Interviewer: The surface this antibody Fv covers is rich in acidic side chains, with a small hydrophobic patch and several loops among them. It belongs to a DUF3805 domain-containing protein from Mesorhizobium.

The target sequence is: MIVQFHGITFDAPIGWEDVTDDLPGRSPPTLAKASDAGGALQFSIAKYRSGEKPNANFEALRSFMTEFCRNNFIDVERIFTTEFGDVMCVGVSSQTTDQTFSAWYLSDGSDFAFVTYLAQGDEYDLIDEELGEAREIISSISFG

The starting Fv is: VH: QVQLQESGPGLVKPSETLSLTCTVSGFSASTNNVHWVRQAPGKGLEWLGVIRSSGSTRYNTPFTSRLTISVDTSKNQFSLKLSSVTAADTAVYYCARRKWHFLEHWGQGTLVTVSS VL: EIVLTQSPDFQSVTPKEKVTITCRASQSVNLQLHWYQQKPDQSPKLLIKHVERLASGIPSRFSGSGSGTDFTLTINSLEAEDAATYYCQQSYRSPYTFGQGTKLEIK

Here is the predicted structure of the unmutated complex.
């Protein structure tokens, strides 16, 4: 299902809902489903409006992700790059005994999104299924 | 528009199996998690377990040997069976639909008394 | 298993007064702490989700606060219809657990 969400567009599997209003008022835009994993996607979106055009590239996105990983004690060797049509993506994934985390920096050159997936617990098969749906959402993001 | 309704016998003899049904409307059993919670008279709420949209279950530790939760998606119905009951199992039993992390919609509850 | 301890267990209160109920978790539950209201002979009703967000139709005299392990439910100006038992509940880890309940009665 095609979804307009805080200035970006994506294709969401059945059951994913905007739950931002179910969180404290300063929480980032949040998408979740009533699944066994109970994880959520959180978004930070920056749209180019005026001034000097960002002219983003993979090097810039990788630099942003590297800084994020260092600040959050994530091994930078886990960083990967890919693209979805004209959308560049730099991502990272980490799974500990009680937490599964993924993050993505995305850009079309002008606009940016930073998206995180977080799920708690050790039911990895259920979490990995939900994360697979989350990755479908990420691969379909369009800025415009 | 979301509704849950528990039903079953109000009286069960000791050592027998307690059997309840939760009939739902306003959402699909195939895409939602349903939780079971009970409350002994004058006592607090006790989480029993969940059946997930996948059909898999998780039970609270004291009940793992006696509790079975199941679903019939064609009937939009959930079932609870608790075997080998005693007077300690006398309670109001609720089914509830979870949205994300919280139990948003509850059934009216049904009292089950375990007595000879 | 995460134990939730509420305080007080019971309180008799005067209308229009401010009421504070606390919930302490045995370990961090992040923001996954919810409050339910149960009136006599009724099902529990979702009151507050994720610490501070009022459920649909809940009056603004109710508020929630806290983080981590220490949470508070506040009723700023008690009304007679607020006589009920209040439960906190965590969804951070299975099994889901409830506090033991706080019963409020009107003087």

How do the two meet?

Designer: Every structure and binding effect here is a computer prediction rather than a measurement. Numbering runs sequentially along each chain; binder residues carry VH or VL, and unprefixed ones are the target's. VH W100 rests on the patch around V19, L23, A32 and A40. Around it, VH K99 and VL K49 form salt bridges with D22, while VH R52 and VH R58 pair with E123.

Interviewer: What happens with VH R98→Q and VL E52→L together?

Designer: The pair is predicted to impair binding, so the starting design remains the incumbent, our best so far. VH R98 in CDR-H3 hydrogen-bonds to the S35 backbone, and VL E52 in CDR-L2 lies against P24. The candidate cannot be placed reliably on the target, so I cannot say what replaces those contacts or which mutation is responsible.

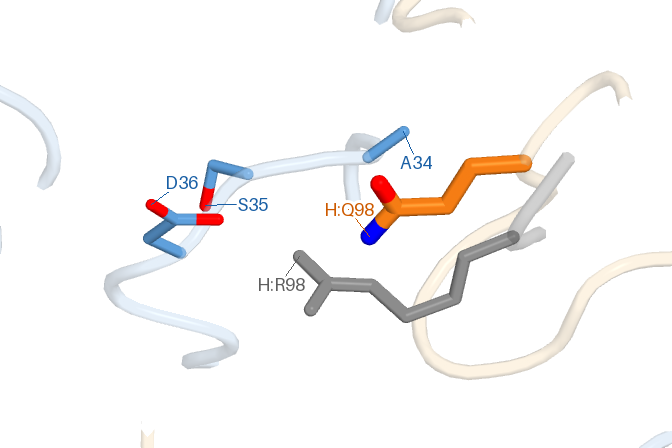
VH R98→Q is shown near A34, S35 and D36, with the old side chain gray, the new one orange and target residues blue. These views use one predicted model apiece and draw its polar contacts as dashes; the description keeps to bonds found in a majority of the models.

Interviewer: And VH S54→K, in CDR-H2?

Designer: It is predicted to impair binding too. The serine hydrogen-bonds to D36, whereas the lysine candidate has no trustworthy bound structure. The cause is unclear, but an acidic target evidently does not reward every added positive charge.

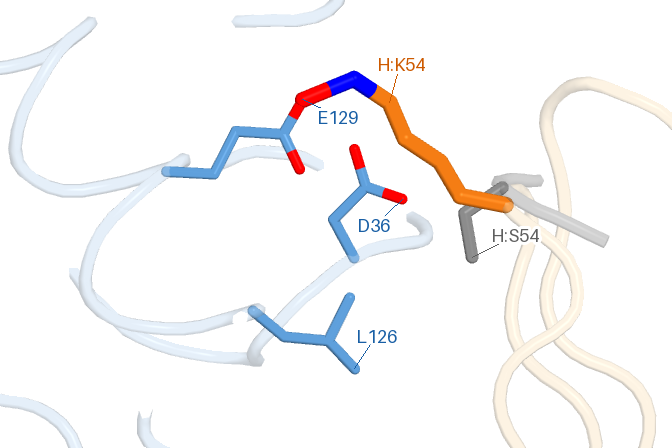
VH S54→K appears with D36, L126 and E129.

Interviewer: What about its neighbor, VH S53→I?

Designer: Predicted binding is essentially unchanged, and the incumbent stays. Serine only grazes D36, and isoleucine merely brushes A34, S35 and D36, so the extra hydrophobic bulk seems to find little use.

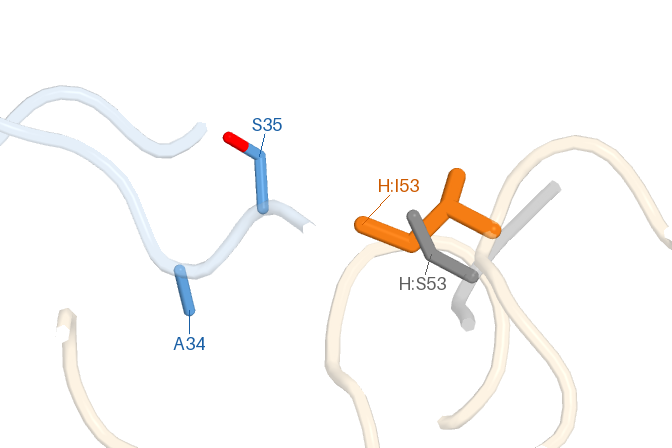
VH S53→I is drawn beside A34 and S35.

Interviewer: How does VH S56→R fare with VH K99→R?

Designer: This candidate is predicted to improve binding and becomes the incumbent. In CDR-H2, a serine that hardly reaches L126 gives way to an arginine paired with D125. In CDR-H3, VH R99 keeps the lysine's salt bridge to D22 and adds one to E17, plausibly because its broad guanidinium group can span both. Either mutation could supply the gain.

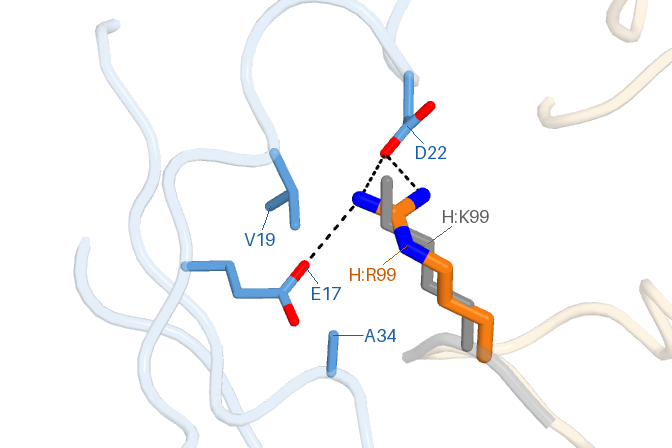
VH K99→R is shown with E17, V19, D22 and A34.

Interviewer: What does VH W100→F do on that background?

Designer: It is predicted to improve binding greatly, and is carried forward. Both rings contact V19, L23 and A32, and both residues make a backbone hydrogen bond with A34, but phenylalanine trades a contact with D22 for one with A40. Elsewhere, VH R98 gains a salt bridge to D36, VH R52 bonds to the A37 backbone, and the VH S53 backbone bonds to D36. I infer that the smaller ring fits the patch better and lets neighboring loops settle.

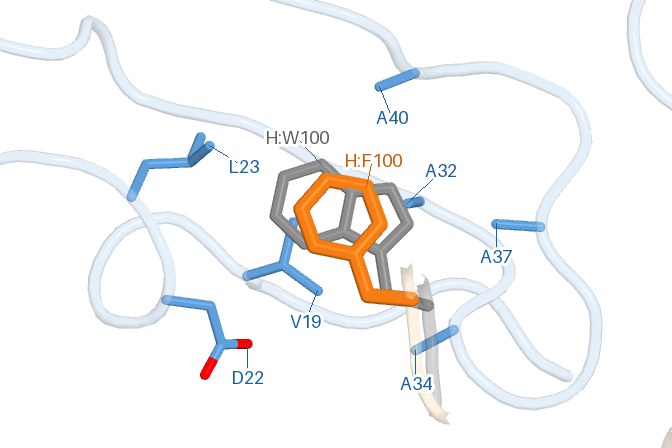
VH W100→F sits among V19, L23, A32, A34 and A40.

Interviewer: And VL E52→F?

Designer: That is predicted to impair binding severely. The glutamate touches P24 and hydrogen-bonds to the G25 backbone. Phenylalanine keeps the proline contact but has no polar group to make the bond. That loss may contribute, along with rearranged CDR-H1 contacts around S35.

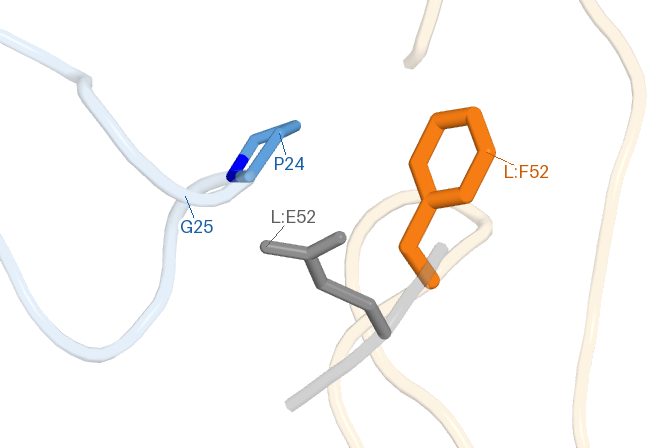
VL E52→F appears beside P24 and G25.

Interviewer: What comes of VH N33→K with VL R93→Y?

Designer: Together they are predicted to impair binding. In CDR-H1, the asparagine hydrogen-bonds to D36 and the S35 backbone, while lysine offers only a bond from its own backbone to S35. In CDR-L3, tyrosine settles against G121 and D122, where arginine only skims D98 and Q120. The new packing apparently fails to offset the lost polar contacts.

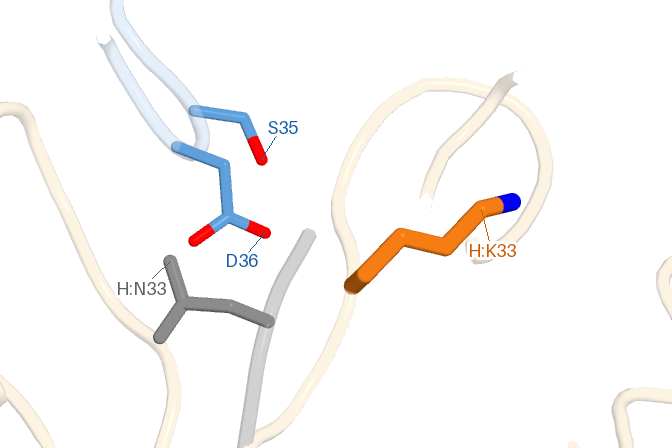
VH N33→K is drawn with S35 and D36.

Interviewer: Suppose VH N33→D comes with VH F100→Y?

Designer: That combination is also predicted to impair binding. Aspartate puts a negative charge beside D36, replacing a hydrogen bond with likely repulsion. Tyrosine retains the phenylalanine's contacts and adds A37. The charge is the more visible problem, though the effects cannot be separated.

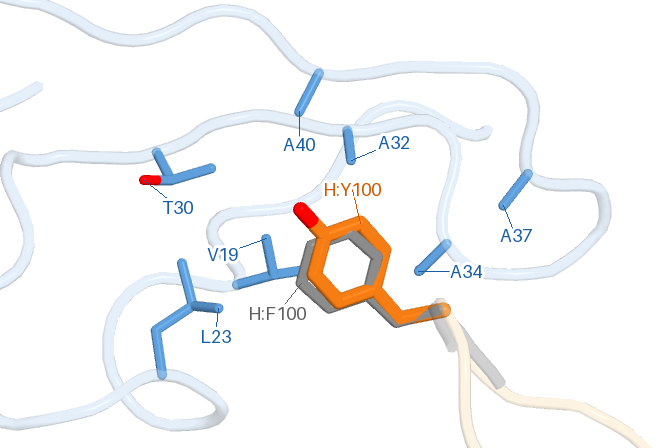
VH F100→Y is shown among V19, L23, A32, A37 and A40.

Interviewer: What about VL R53→K alone?

Designer: It is predicted to impair binding despite preserving the charge. This CDR-L2 arginine hydrogen-bonds to the backbones of D21 and L23. Lysine still lies against D21 and D22 but makes neither bond, and the bridge from VH R98 to D36 also disappears. Arginine's several hydrogen-bond donors probably matter here.

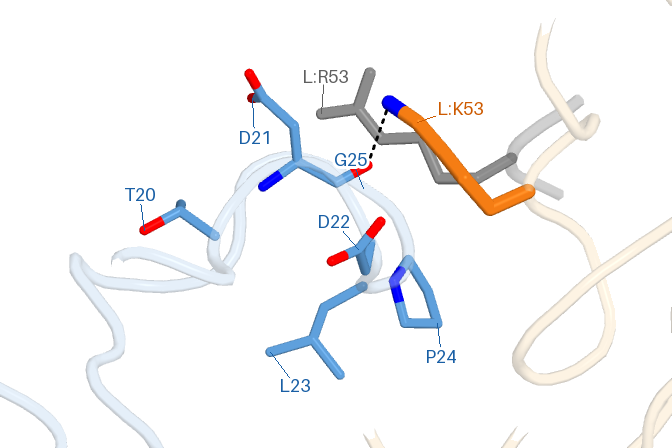
VL R53→K appears along the target stretch from T20 to G25.

Interviewer: And VH T31→K with VH F100→Y?

Designer: The candidate is predicted to impair binding. The backbone bond from VH T31 to S35 goes, leaving lysine in marginal contact, and VH N32 also loses touch with S35. Tyrosine again adds A37 to the ring's contacts. Its hydroxyl may suit the nonpolar patch poorly, but neither tyrosine candidate isolates that effect.

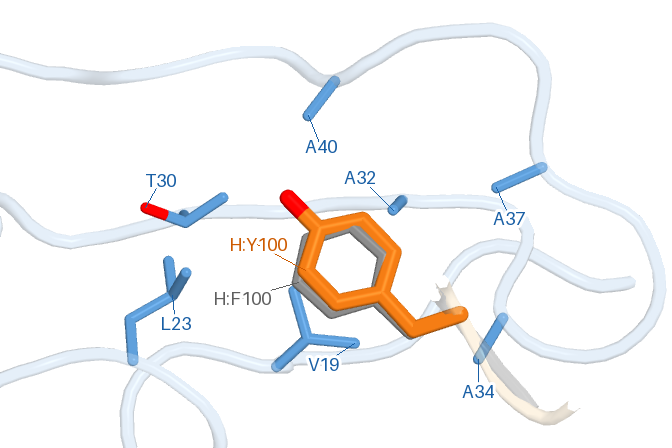
VH F100→Y is drawn with V19, L23, T30, A32, A37 and A40.

Interviewer: How do VH R52→S and VH R58→K fare in CDR-H2?

Designer: They are predicted to impair binding. VH R52 forms salt bridges with D36 and E123 and bonds to the A37 backbone, whereas the short serine holds no lasting contact. VH K58 touches E123 but lacks the arginine's bridge to D122. Losing these charge pairs is the likely cost.

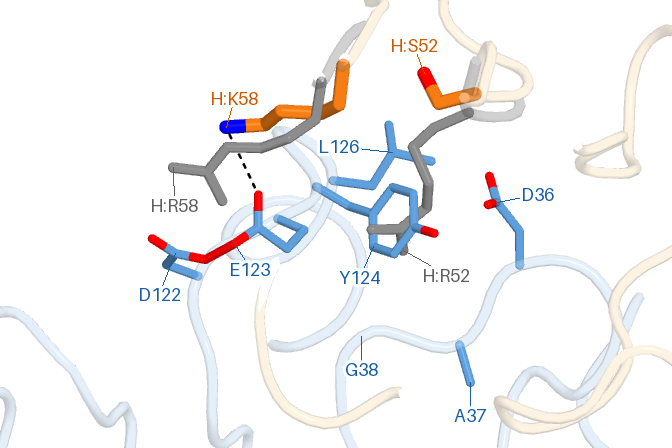
VH R52→S and VH R58→K appear with D36, A37, D122 and E123.

Interviewer: What happens with VH F100→I plus VL R53→K?

Designer: This pair is predicted to impair binding sharply. Isoleucine keeps V19 and the backbone bond with A34, but lies against D22 and A34 instead of L23, A32 and A40. The lysine retains only a bond to the D21 backbone. Since that mutation alone costs less, the branched side chain probably adds harm by covering the patch less well than a flat ring.

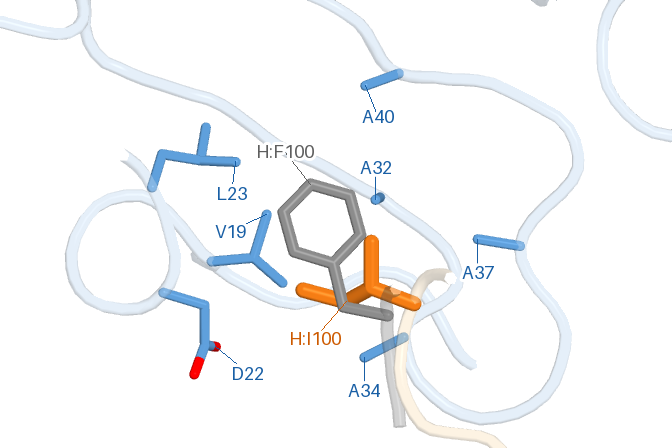
VH F100→I is shown with V19, D22, L23, A32, A34 and A40.

Interviewer: And VH R52→Q with VH R99→L?

Designer: They are predicted to impair binding by a wide margin. The arginines' salt bridges vanish, to D36 and E123 on one side and E17 and D22 on the other. Glutamine just grazes D36 and L126, and leucine scarcely meets A34. Neutral side chains seem poor partners for these acidic clusters.

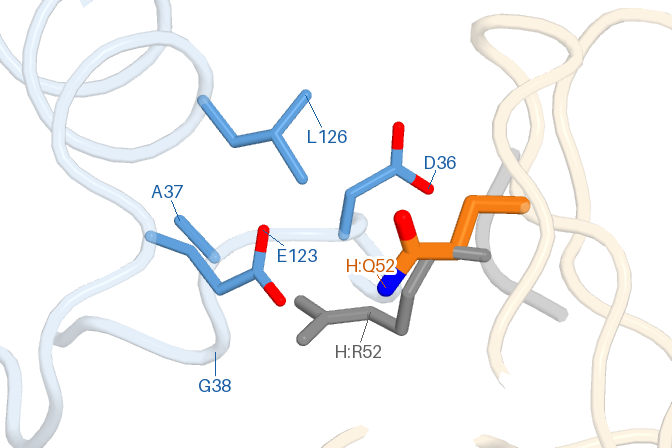
VH R52→Q is drawn near D36, A37, E123 and L126.

Interviewer: What about VH T31→L with VH R99→K?

Designer: These mutations are predicted to impair binding. Leucine preserves the backbone bond to S35, while lysine keeps the D22 bridge but loses E17 and A34. That fits a preference for arginine at VH 99, although neighboring contacts with S35, D36 and A37 are lost too.

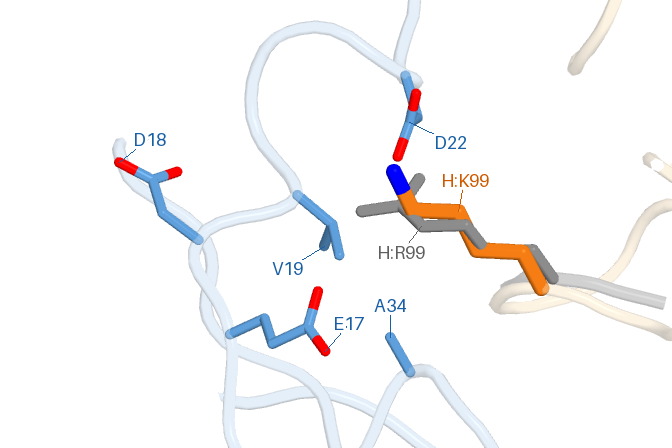
VH R99→K appears with E17, V19, D22 and A34.

Interviewer: How does VH N32→R do alongside VH R52→G?

Designer: The combination is predicted to impair binding. The asparagine rests against S35, but its replacement finds no stable partner. Glycine has no side chain to bridge D36 and E123. Net charge is unchanged, which suggests that an arginine's placement is what counts.

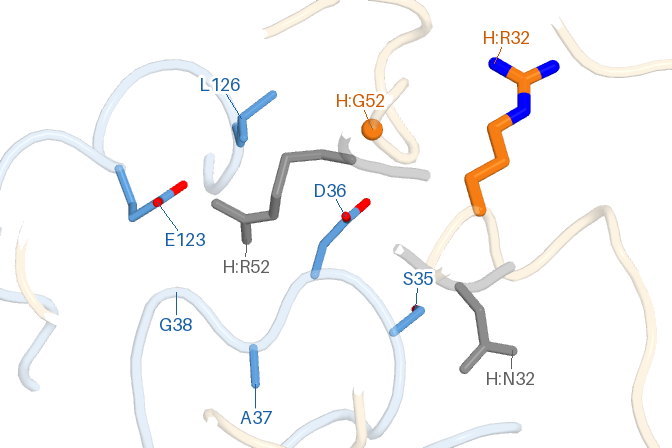
VH R52→G and VH N32→R are shown with S35, D36, A37 and E123.

Interviewer: And VH R56→G with VL K49→L?

Designer: That is predicted to impair binding heavily. In the incumbent, VH R56 pairs with D125 and the framework residue VL K49 with D22. Neither replacement can form a salt bridge, a plausible cause, but the candidate's placement is too uncertain to describe its contacts.

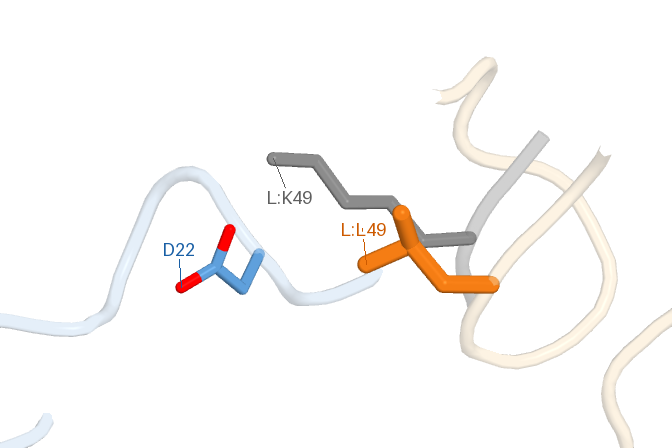
VL K49→L is drawn beside D22.

Interviewer: What comes of VH S54→Y with VL Y92→Q?

Designer: The pair is predicted to improve binding, and both mutations join the incumbent. VH S54 by now only brushes D36, and tyrosine makes no persistent contact. In CDR-L3, glutamine lies against Q120 just as tyrosine does. Elsewhere, VH R52 gains a bond to the D36 backbone and VH R56 meets L126, while VH N33 loses its bond to D36. These shifts do not clearly explain the gain or assign it to either mutation.

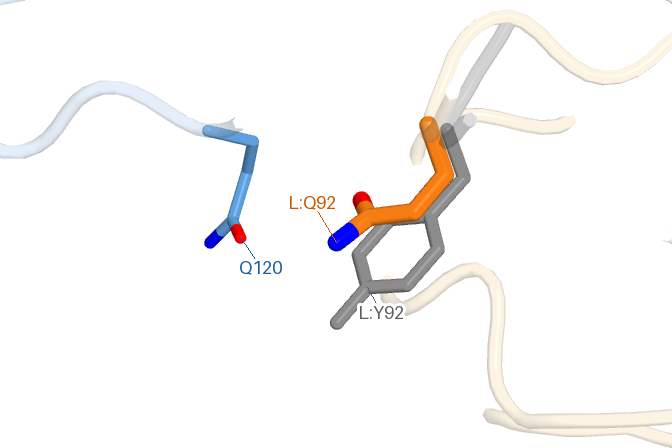
VL Y92→Q appears beside Q120.

Interviewer: Which candidate is best overall?

Designer: That one, carrying VH S54→Y, VH S56→R, VH K99→R, VH W100→F and VL Y92→Q. Together they are predicted to improve binding greatly over the start, and the interface is modelled with confidence.

Its sequence is: VH: QVQLQESGPGLVKPSETLSLTCTVSGFSASTNNVHWVRQAPGKGLEWLGVIRSYGRTRYNTPFTSRLTISVDTSKNQFSLKLSSVTAADTAVYYCARRRFHFLEHWGQGTLVTVSS VL: EIVLTQSPDFQSVTPKEKVTITCRASQSVNLQLHWYQQKPDQSPKLLIKHVERLASGIPSRFSGSGSGTDFTLTINSLEAEDAATYYCQQSQRSPYTFGQGTKLEIK

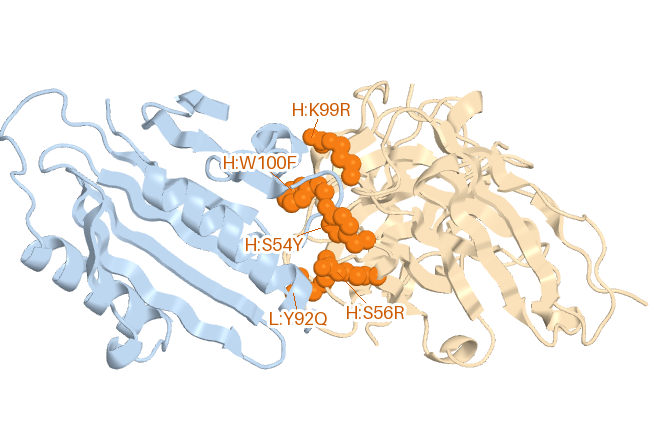
The whole final complex shows the target in pale blue and the binder in pale orange, with side chains that differ from the start as orange spheres.

Interviewer: So what does this target want from a binder?

Designer: The predictions favor a compact aromatic ring surrounded by well-placed positive charges. Phenylalanine at VH 100 covers V19, L23, A32 and A40. Arginines suit VH 52 and VH 98 around D36, VH 58 near D122, and VH 99 between E17 and D22, with the lysine at VL 49 also meeting D22, though that evidence comes from paired mutations. Single mutations support arginine at VL 53 and glutamate at VL 52, which bond to the target backbone between D21 and G25.

They disfavor tryptophan at VH 100, and probably isoleucine or tyrosine there. They also argue against lysine at VH 54, a negative charge beside D36, neutral replacements for the salt-bridging residues, and swaps that keep a charge or add bulk while giving up hydrogen bonds to the target's backbone.